# Tuning a nanobody against a yippee-like protein

The target is Protein yippee-like, from Eumetazoa, and the sequence used here may be just one domain of it. The binding site consists mostly of strands, with neighbouring loop and helix residues, and mixes hydrophobic side chains with charges of both signs.

Target sequence: MGRIFLDHIGGSRLFSCAACDTILTNRSELISTRFTGATGRAFLFNRVVNLSYRYDVQDRVMLTGRHMVRDVSCKNCDAKLGWIYEFATEDNQRYKEGRVILERALVTESDGIDEHMGDD

Starting nanobody: QVQLQESGGGLVQAGGSLRLSCAASGRTSGIYIMGWFRQAPGKEREFVAAVRLSDGTTYYADSVKGRFTISRDNAKNTVFLQMNSLKPEDTAVYYCAGVARYRGLGTYLVEHYWGKGTQVTVSS

The predicted pose of the binder on its target:
């Protein structure tokens, strides 16, 4: 059985799968920390790599309106990590489309190769 | 890259019907949702209806359920909005919307497209 090919995103202050340490994204891709998932706080990211996307689209009614989402999991270990927004019915929510929620409890934040990020 | 063109707007009396069309052209292969939003004067643009192109699943705003029907043609590049039992509060500019998804760099790239809008006016 061949090994899974994983992408590299670069950057510092990396986020990885809490179950298997596969690198998923970095701090510079973080859009917002003001989301909530099944496990508590969740983070919205611009770009995330090394995900598997579930085919089933779910219709979720949220305080901000109706959204269509797909669950995402770690490409390497299949641990559930969050969801991707496919569509939002509220015009002011459409900035989320194509962007990924990772639940804070399901990822770990670690330093990248360079511990200096360019700000203090 | 994708152009959306609406047609079918106009003036109609309350209780009447209109059918809007939206044709997508250009690089349409990545479009996975098409739908309709509307904007009345002085109000924010609001969702009306959408259809997922892969399986035909439809979504409606509560204010139009039972009165409006979204559908698509066999080629999945034209969507229709059948508007029945129209009310004066349905008066708005109706915009066709499309969402496209393309592969890139280990993730998806998502692009949003809007038509120019078509006026629907419902007189009392």
């Amino acid at each position: 059985m061949g090994r899974i090919f994983l992408d590299h995103i670069g950057g510092s202050r990396l986020f990885s799968c809490a179950a298997c340490d596969t690198i998923l994204t970095n701090r510079s891709e973080l859009i917002s920390t003001r989301f909530t998932g099944a496990t508590g706080r969740a983070f919205l990211f611009n770009r995330v790599v090394n995900l598997s996307y579930r085919y089933d689209v779910q219709d979720r009614v949220m305080l901000t309106g109706r959204h269509m989402v797909r669950d995402v999991s770690c490409k390497n270990c299949d641990a559930k990590l969050g969801w991707i927004y496919e569509f939002a019915t509220e015009d002011n929510q459409r900035y989320k489309e194509g962007r990924v929620i990772l639940e804070r409890a399901l990822v770990t934040e670690s330093d990248g190769i360079d511990e200096h990020m360019g700000d203090d | 890259q994708v152009q959306l063109q609406e047609s079918g707007g106009g003036l109609v009396q309350a209780g009447g019907s209109l059918r809007l069309s939206c044709a997508a052209s250009g690089r349409t292969s990545g479009i996975y949702i098409m739908g309709w939003f509307r904007q009345a004067p002085g109000k924010e643009r609001e969702f009306v209806a959408a259809v997922r192109l892969s399986d035909g699943t439809t979504y409606y705003a509560d204010s139009v359920k039972g009165r409006f029907t979204i559908s698509r043609d066999n080629a999945k590049n034209t969507v229709f909005l059948q508007m029945n039992s129209l009310k004066p509060e349905d008066t708005a500019v109706y915009y066709c919307a499309g969402v496209a998804r393309y592969r890139g760099l280990g993730t998806y790239l998502v692009e949003h497209y809007w038509g120019k809008g078509t006026q629907v006016t419902v007189s009392s």

Every structure and binding outcome below is a computational prediction, not a measurement. Numbering runs sequentially along each chain rather than following an antibody scheme. Substituted residues belong to the nanobody, and the partners they contact belong to the target. Each variant is compared with the parent sequence, the best design up to that point.

## Y108N + H112R

In CDR3, Tyr108 rests against target Tyr53, while His112 hydrogen-bonds to Glu97. Computed binding goes up sharply, and this becomes the parent sequence.

Asn108 hydrogen-bonds to the backbone of Asn46, Val48 and Gly98. Arg112 forms a salt bridge with Glu97, hydrogen-bonds to the Ala88 backbone and lies against Arg94. Arginine's reach and charge plausibly suit this spot, though either substitution could be responsible.

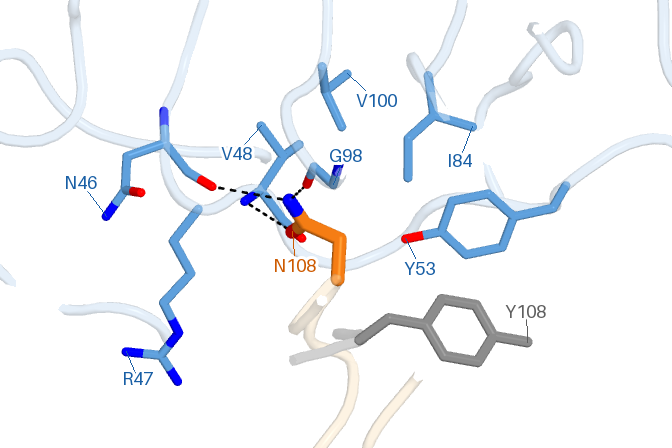
Y108N near target Asn46, Val48, Tyr53 and Gly98, with the old side chain gray, the new one orange and target residues blue. Throughout, dashed lines are the polar contacts of just the one model drawn; the discussion ignores those that don't recur across predictions.

## Y32I + I33R

In CDR1, Tyr32 touches Glu86 and hydrogen-bonds to its backbone, and Ile33 contacts Met68 and Phe87. Predicted affinity is far lower, and no reliable complex emerges. Placing a charge against two hydrophobic residues may be costly, as may losing the aromatic ring.

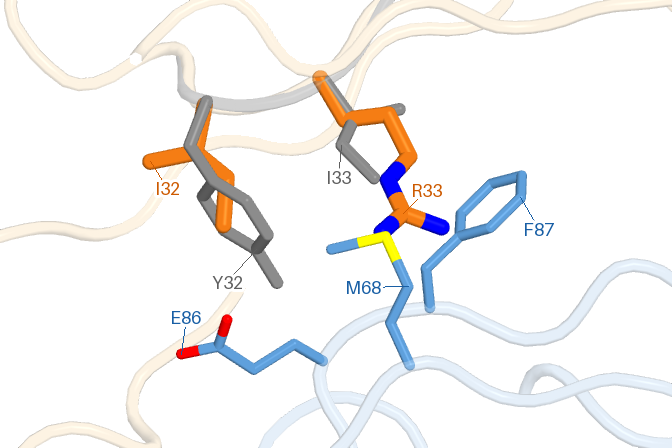
Y32I and I33R overlaid on the parent's pose, near target Met68, Glu86 and Phe87.

## N108F + R112I

Hydrophobic side chains replace Asn108, with its backbone hydrogen bonds, and Arg112, the partner of Glu97. The pair is predicted to impair binding severely, leaving the pose uncertain. Neither new side chain can hydrogen-bond, a likely handicap.

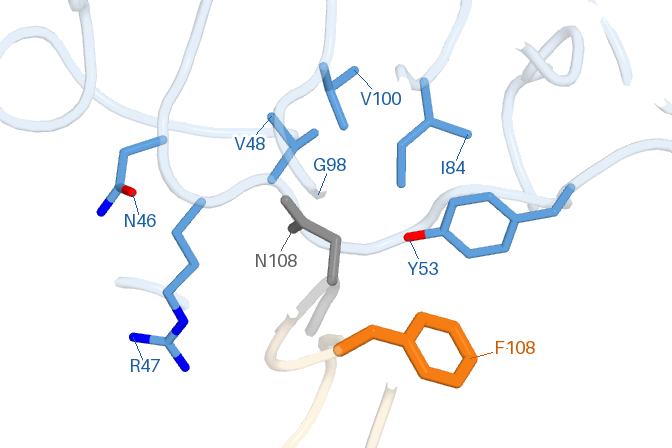
N108F overlaid on the parent's pose, near target Asn46, Val48 and Gly98.

## Y32F + R103S + G106S + V110I

Tyr32 contacts Glu86, and Val110 sits on Glu97 and Gly98. Gly106 only grazes the target, and Arg103 has no consistent partner. Predicted affinity is higher, so all four substitutions are kept.

Ile110 additionally reaches Glu86, Ser106 meets Asp7 and Val49, and Ser103 stays free. Phe32 still lies against Glu86, without the hydrogen bond. Fuller packing may explain the gain, but no single change can claim it.

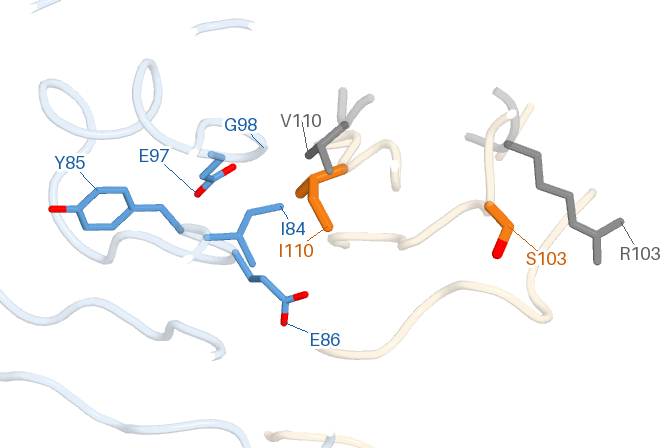
V110I and R103S, with target Glu86, Glu97 and Gly98.

## F32Y + R112S

Phe32, beside Glu86, reverts to tyrosine, while serine replaces the Arg112 that contacts Phe87, Ala88, Arg94 and Glu97. Computed binding goes down steeply, with no dependable pose. Earlier parents accommodated Tyr32, so suspicion falls on the short, uncharged serine.

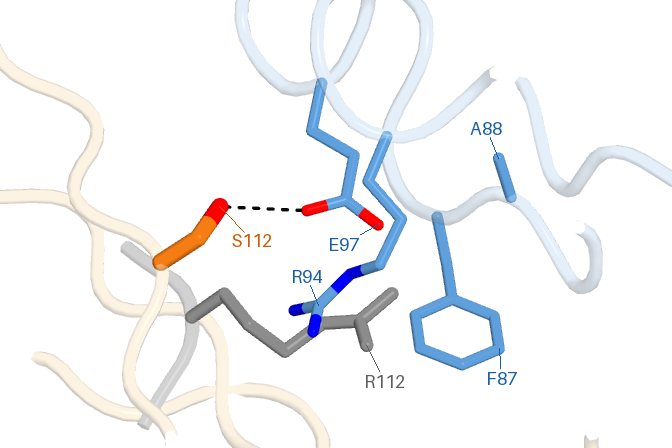
R112S among target Phe87, Ala88, Arg94 and Glu97.

## N108R + R112V

Asn108, now resting on Tyr53, becomes arginine, and Arg112, paired with Glu97, becomes valine. Predicted affinity is much lower, and the nanobody cannot be placed with confidence. An arginine elsewhere in the loop apparently cannot stand in for Arg112, and may bring problems of its own.

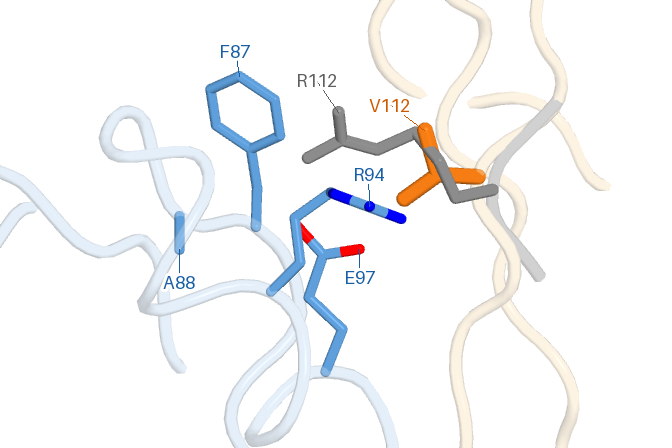
R112V overlaid on the parent's pose, near target Phe87, Arg94 and Glu97.

## I33W + S106Y

Large aromatics replace Ile33, which touches Met68 and Phe87, and Ser106, which touches Asp7 and Val49. Computed binding goes down.

Trp33 adds Val57 and a hydrogen bond to Glu86, and Tyr106 contacts Ile9, Arg47 and Val49. However, nanobody Arg52 and Lys65 now approach target Arg70 and Arg66, respectively, and some packing elsewhere disappears. The bulk may shift the interface and bring like charges together.

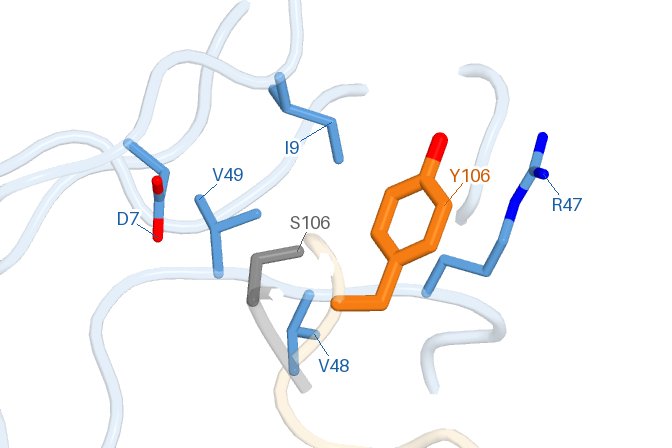
S106Y with target Asp7, Ile9, Arg47 and Val49.

## I33V + I110T

Two isoleucines shrink: Ile33 against Met68 and Phe87, and Ile110 against Glu86, Glu97 and Gly98. This is predicted to impair binding greatly.

Val33 retains only Phe87, Thr110 retains only Gly98, and nanobody Trp114 loses target Arg94. The smaller side chains probably leave the interface underfilled.

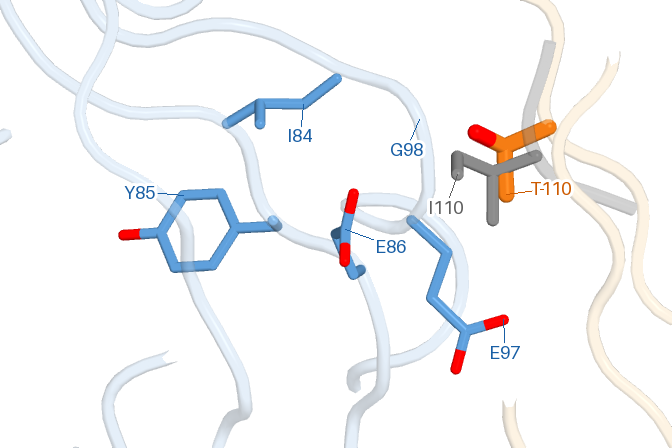
I110T with target Glu86, Glu97 and Gly98.

## S106G + T107S + N108Y + R112H

Ser106 contacts Asp7 and Val49, Thr107 skims the surface, Asn108 touches Tyr53, and Arg112 pairs with Glu97. Predicted affinity ends up far lower.

Tyr108 gains Ile84 and hydrogen bonds to Arg70 and Glu86, but Gly106 and Ser107 touch little or nothing. His112 hydrogen-bonds to Glu97 without the salt bridge or the Ala88 bond. The losses at 106 and 112 may outweigh the new contacts.

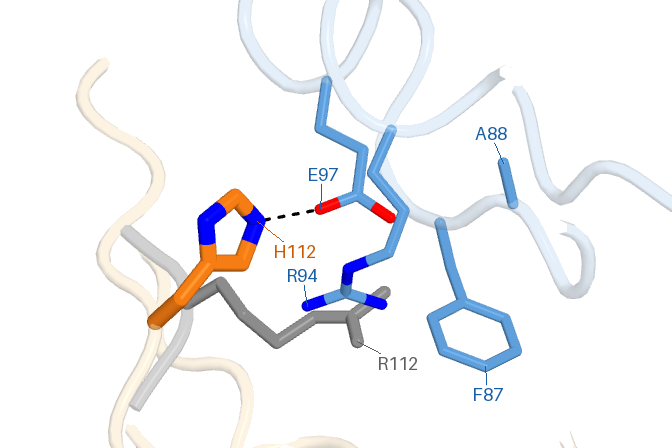
R112H among target Phe87, Ala88, Arg94 and Glu97.

## R101V + L105F

Arg101 forms a salt bridge with Glu86, despite lying near the like-charged Arg70, and Leu105 merely brushes Asp7. Computed binding goes down heavily, and the pose is unresolved. The salt bridge may be worth more than the repulsion costs, although Phe105 could also be at fault.

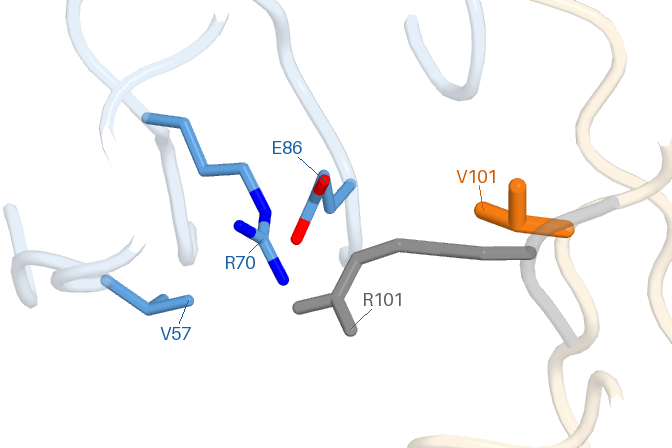
R101V near target Val57, Arg70 and Glu86.

## L109S + R112I

Leu109 has no regular target contact, whereas Arg112 engages Phe87, Ala88, Arg94 and Glu97. The variant is predicted to impair binding badly and yields no trustworthy pose. Losing Arg112 is again the likelier cause, though Leu109 might help shape the loop.

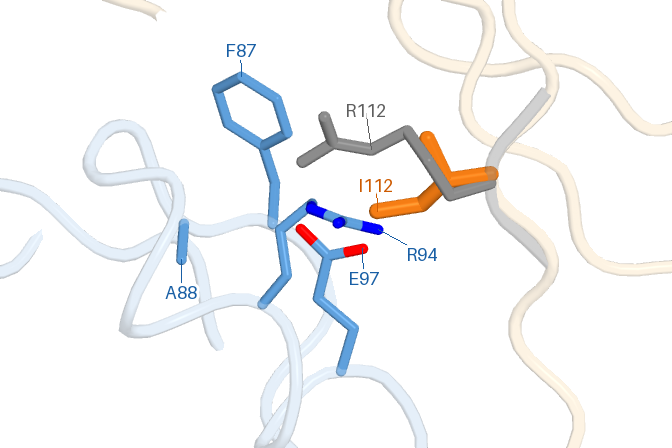
R112I overlaid on the parent's pose, near target Ala88, Arg94 and Glu97.

## T107S + N108Y

Thr107 lightly touches Arg47, Val48, Val49 and Tyr53, and Asn108 leans on Tyr53. The pair is predicted to improve binding and joins the parent sequence.

Ser107 makes no steady contact. Tyr108 fits against Tyr53 and Ile84 and hydrogen-bonds to Arg70 and Glu86, so it seems to satisfy both hydrophobic and polar neighbours. The earlier setback with these same substitutions therefore points to S106G, R112H or both.

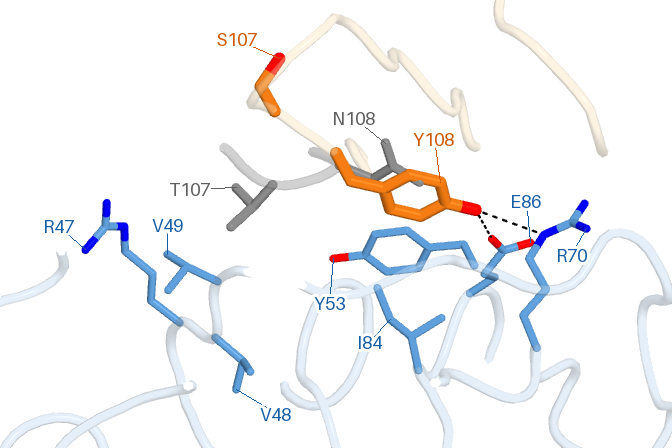
N108Y and T107S with target Tyr53, Arg70, Ile84 and Glu86.

## Y59I + V99L + R101Y + Y108F

CDR2's Tyr59 covers Asp59, Arg66 and Met68, and Val99 touches Phe87. Arg101 and Tyr108 both bond to Glu86. Predicted affinity is substantially lower.

Ile59 trades Arg66 for Phe87, which Leu99 still touches. Tyr101 has no stable partner, and Phe108 contacts Ile84 and Gly98 without hydrogen bonds. Nanobody Arg52 picks up Glu86, but this apparently does not compensate.

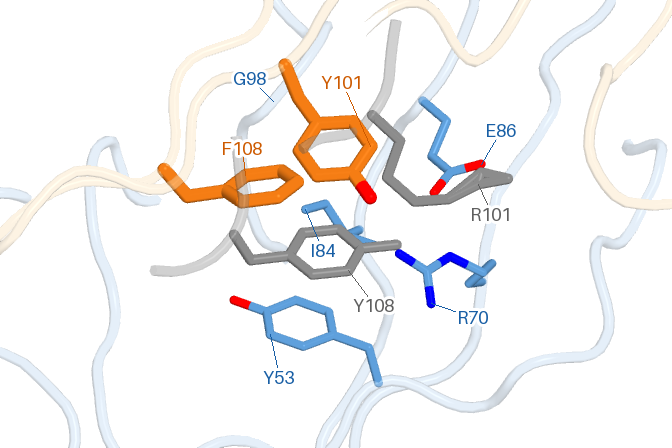
Y108F and R101Y with target Tyr53, Arg70, Ile84 and Glu86.

## I31L + S106G + I110V + R112H

Ile31 has no lasting contact, and Ser106 now just grazes Asp7. Ile110 spans Glu86, Glu97 and Gly98, and Arg112 pairs with Glu97. Computed binding goes down markedly, without a credible pose. Weakening both contacts with Glu97 is a plausible cause.

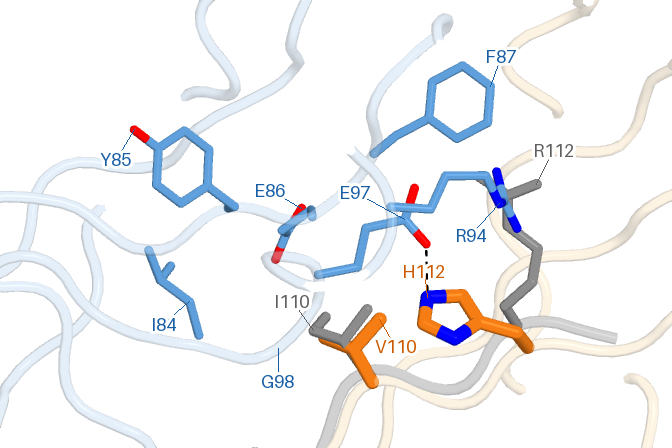
R112H and I110V near target Glu86, Arg94 and Glu97.

## S106T + I110R

Ser106 sits loosely by Asp7, while Ile110 fits against Glu86, Glu97 and Gly98. Predicted affinity is much lower, and the binding geometry is unclear. Arginine might seem a match for two glutamates, but it may be too long here, and both already have arginine partners. Thr106's share is unknown.

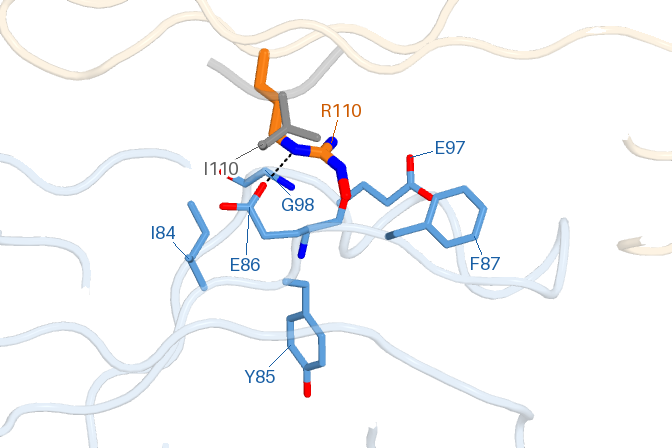
I110R with target Glu86, Glu97 and Gly98.

## I33V + S106E + Y108V + I110S

Ile33 touches Phe87, Ser106 skims Asp7, Tyr108 bonds to Arg70 and Glu86, and Ile110 covers Glu86, Glu97 and Gly98. Together the substitutions are predicted to impair binding severely, and no convincing complex forms. Three contacting side chains shrink and a negative charge arrives near Asp7, any of which could matter.

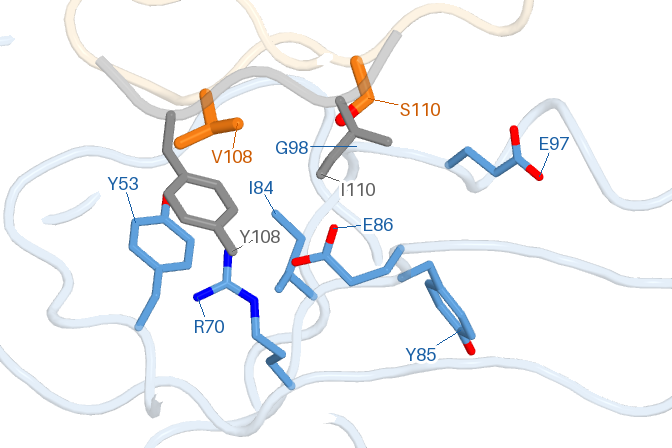
Y108V and I110S with target Tyr53, Arg70, Glu86 and Glu97.

## R101Y + Y108F

Arg101 supplies a salt bridge to Glu86, and Tyr108 hydrogen-bonds to Glu86 and Arg70. Computed binding goes down by a wide margin.

Tyr101 scarcely reaches Arg70, and Phe108 keeps only Tyr53. This pair is thus costly even without Y59I and V99L, probably because it removes the polar network around Glu86.

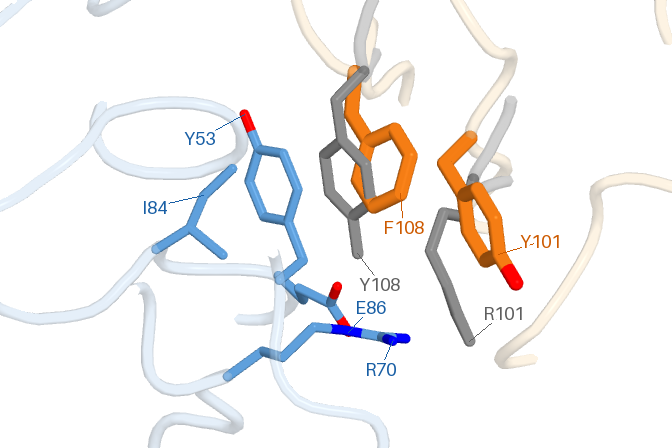
Y108F and R101Y beside target Tyr53, Arg70, Ile84 and Glu86.

## The resulting design

The best design is the T107S + N108Y variant. Relative to the start, it carries Y32F, R103S, G106S, T107S, V110I and H112R, with position 108 back at tyrosine. Its predicted affinity is far higher, and its interface is modelled with confidence.

Final sequence: QVQLQESGGGLVQAGGSLRLSCAASGRTSGIFIMGWFRQAPGKEREFVAAVRLSDGTTYYADSVKGRFTISRDNAKNTVFLQMNSLKPEDTAVYYCAGVARYSGLSSYLIERYWGKGTQVTVSS

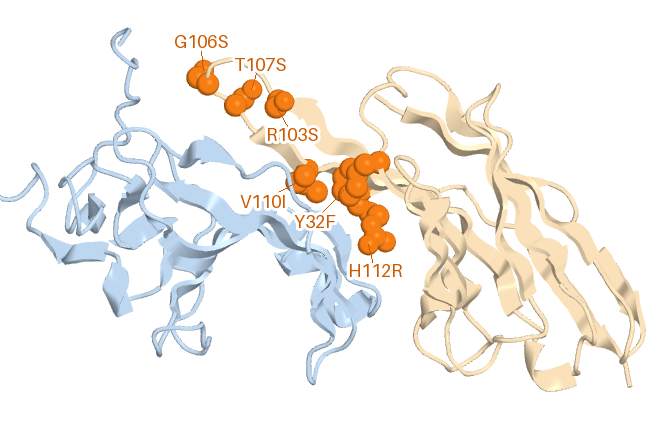
The final complex, with the target pale blue, the nanobody pale orange and side chains that differ from the start as orange spheres.

## What this target wants

The predictions favor arginine at nanobody position 112, reaching target Glu97 and the Ala88 backbone. Every variant that replaces it fares far worse, though always alongside other substitutions. They also favor Arg101 and Tyr108 as polar partners for target Glu86, with Ile110 filling the space beside Glu97 and Gly98.

Target Phe87 suits a hydrophobic surround, supplied by nanobody Ile33, Phe37, Ala50 and Val99. Framework Arg45 pairs with target Asp91, although that contact is never tested by substitution.

The models argue against stripping polar groups from 101 and 108 together, putting polar or charged residues at 110, and adding bulky aromatics at both 33 and 106. Extra contacts alone do not guarantee better predicted binding.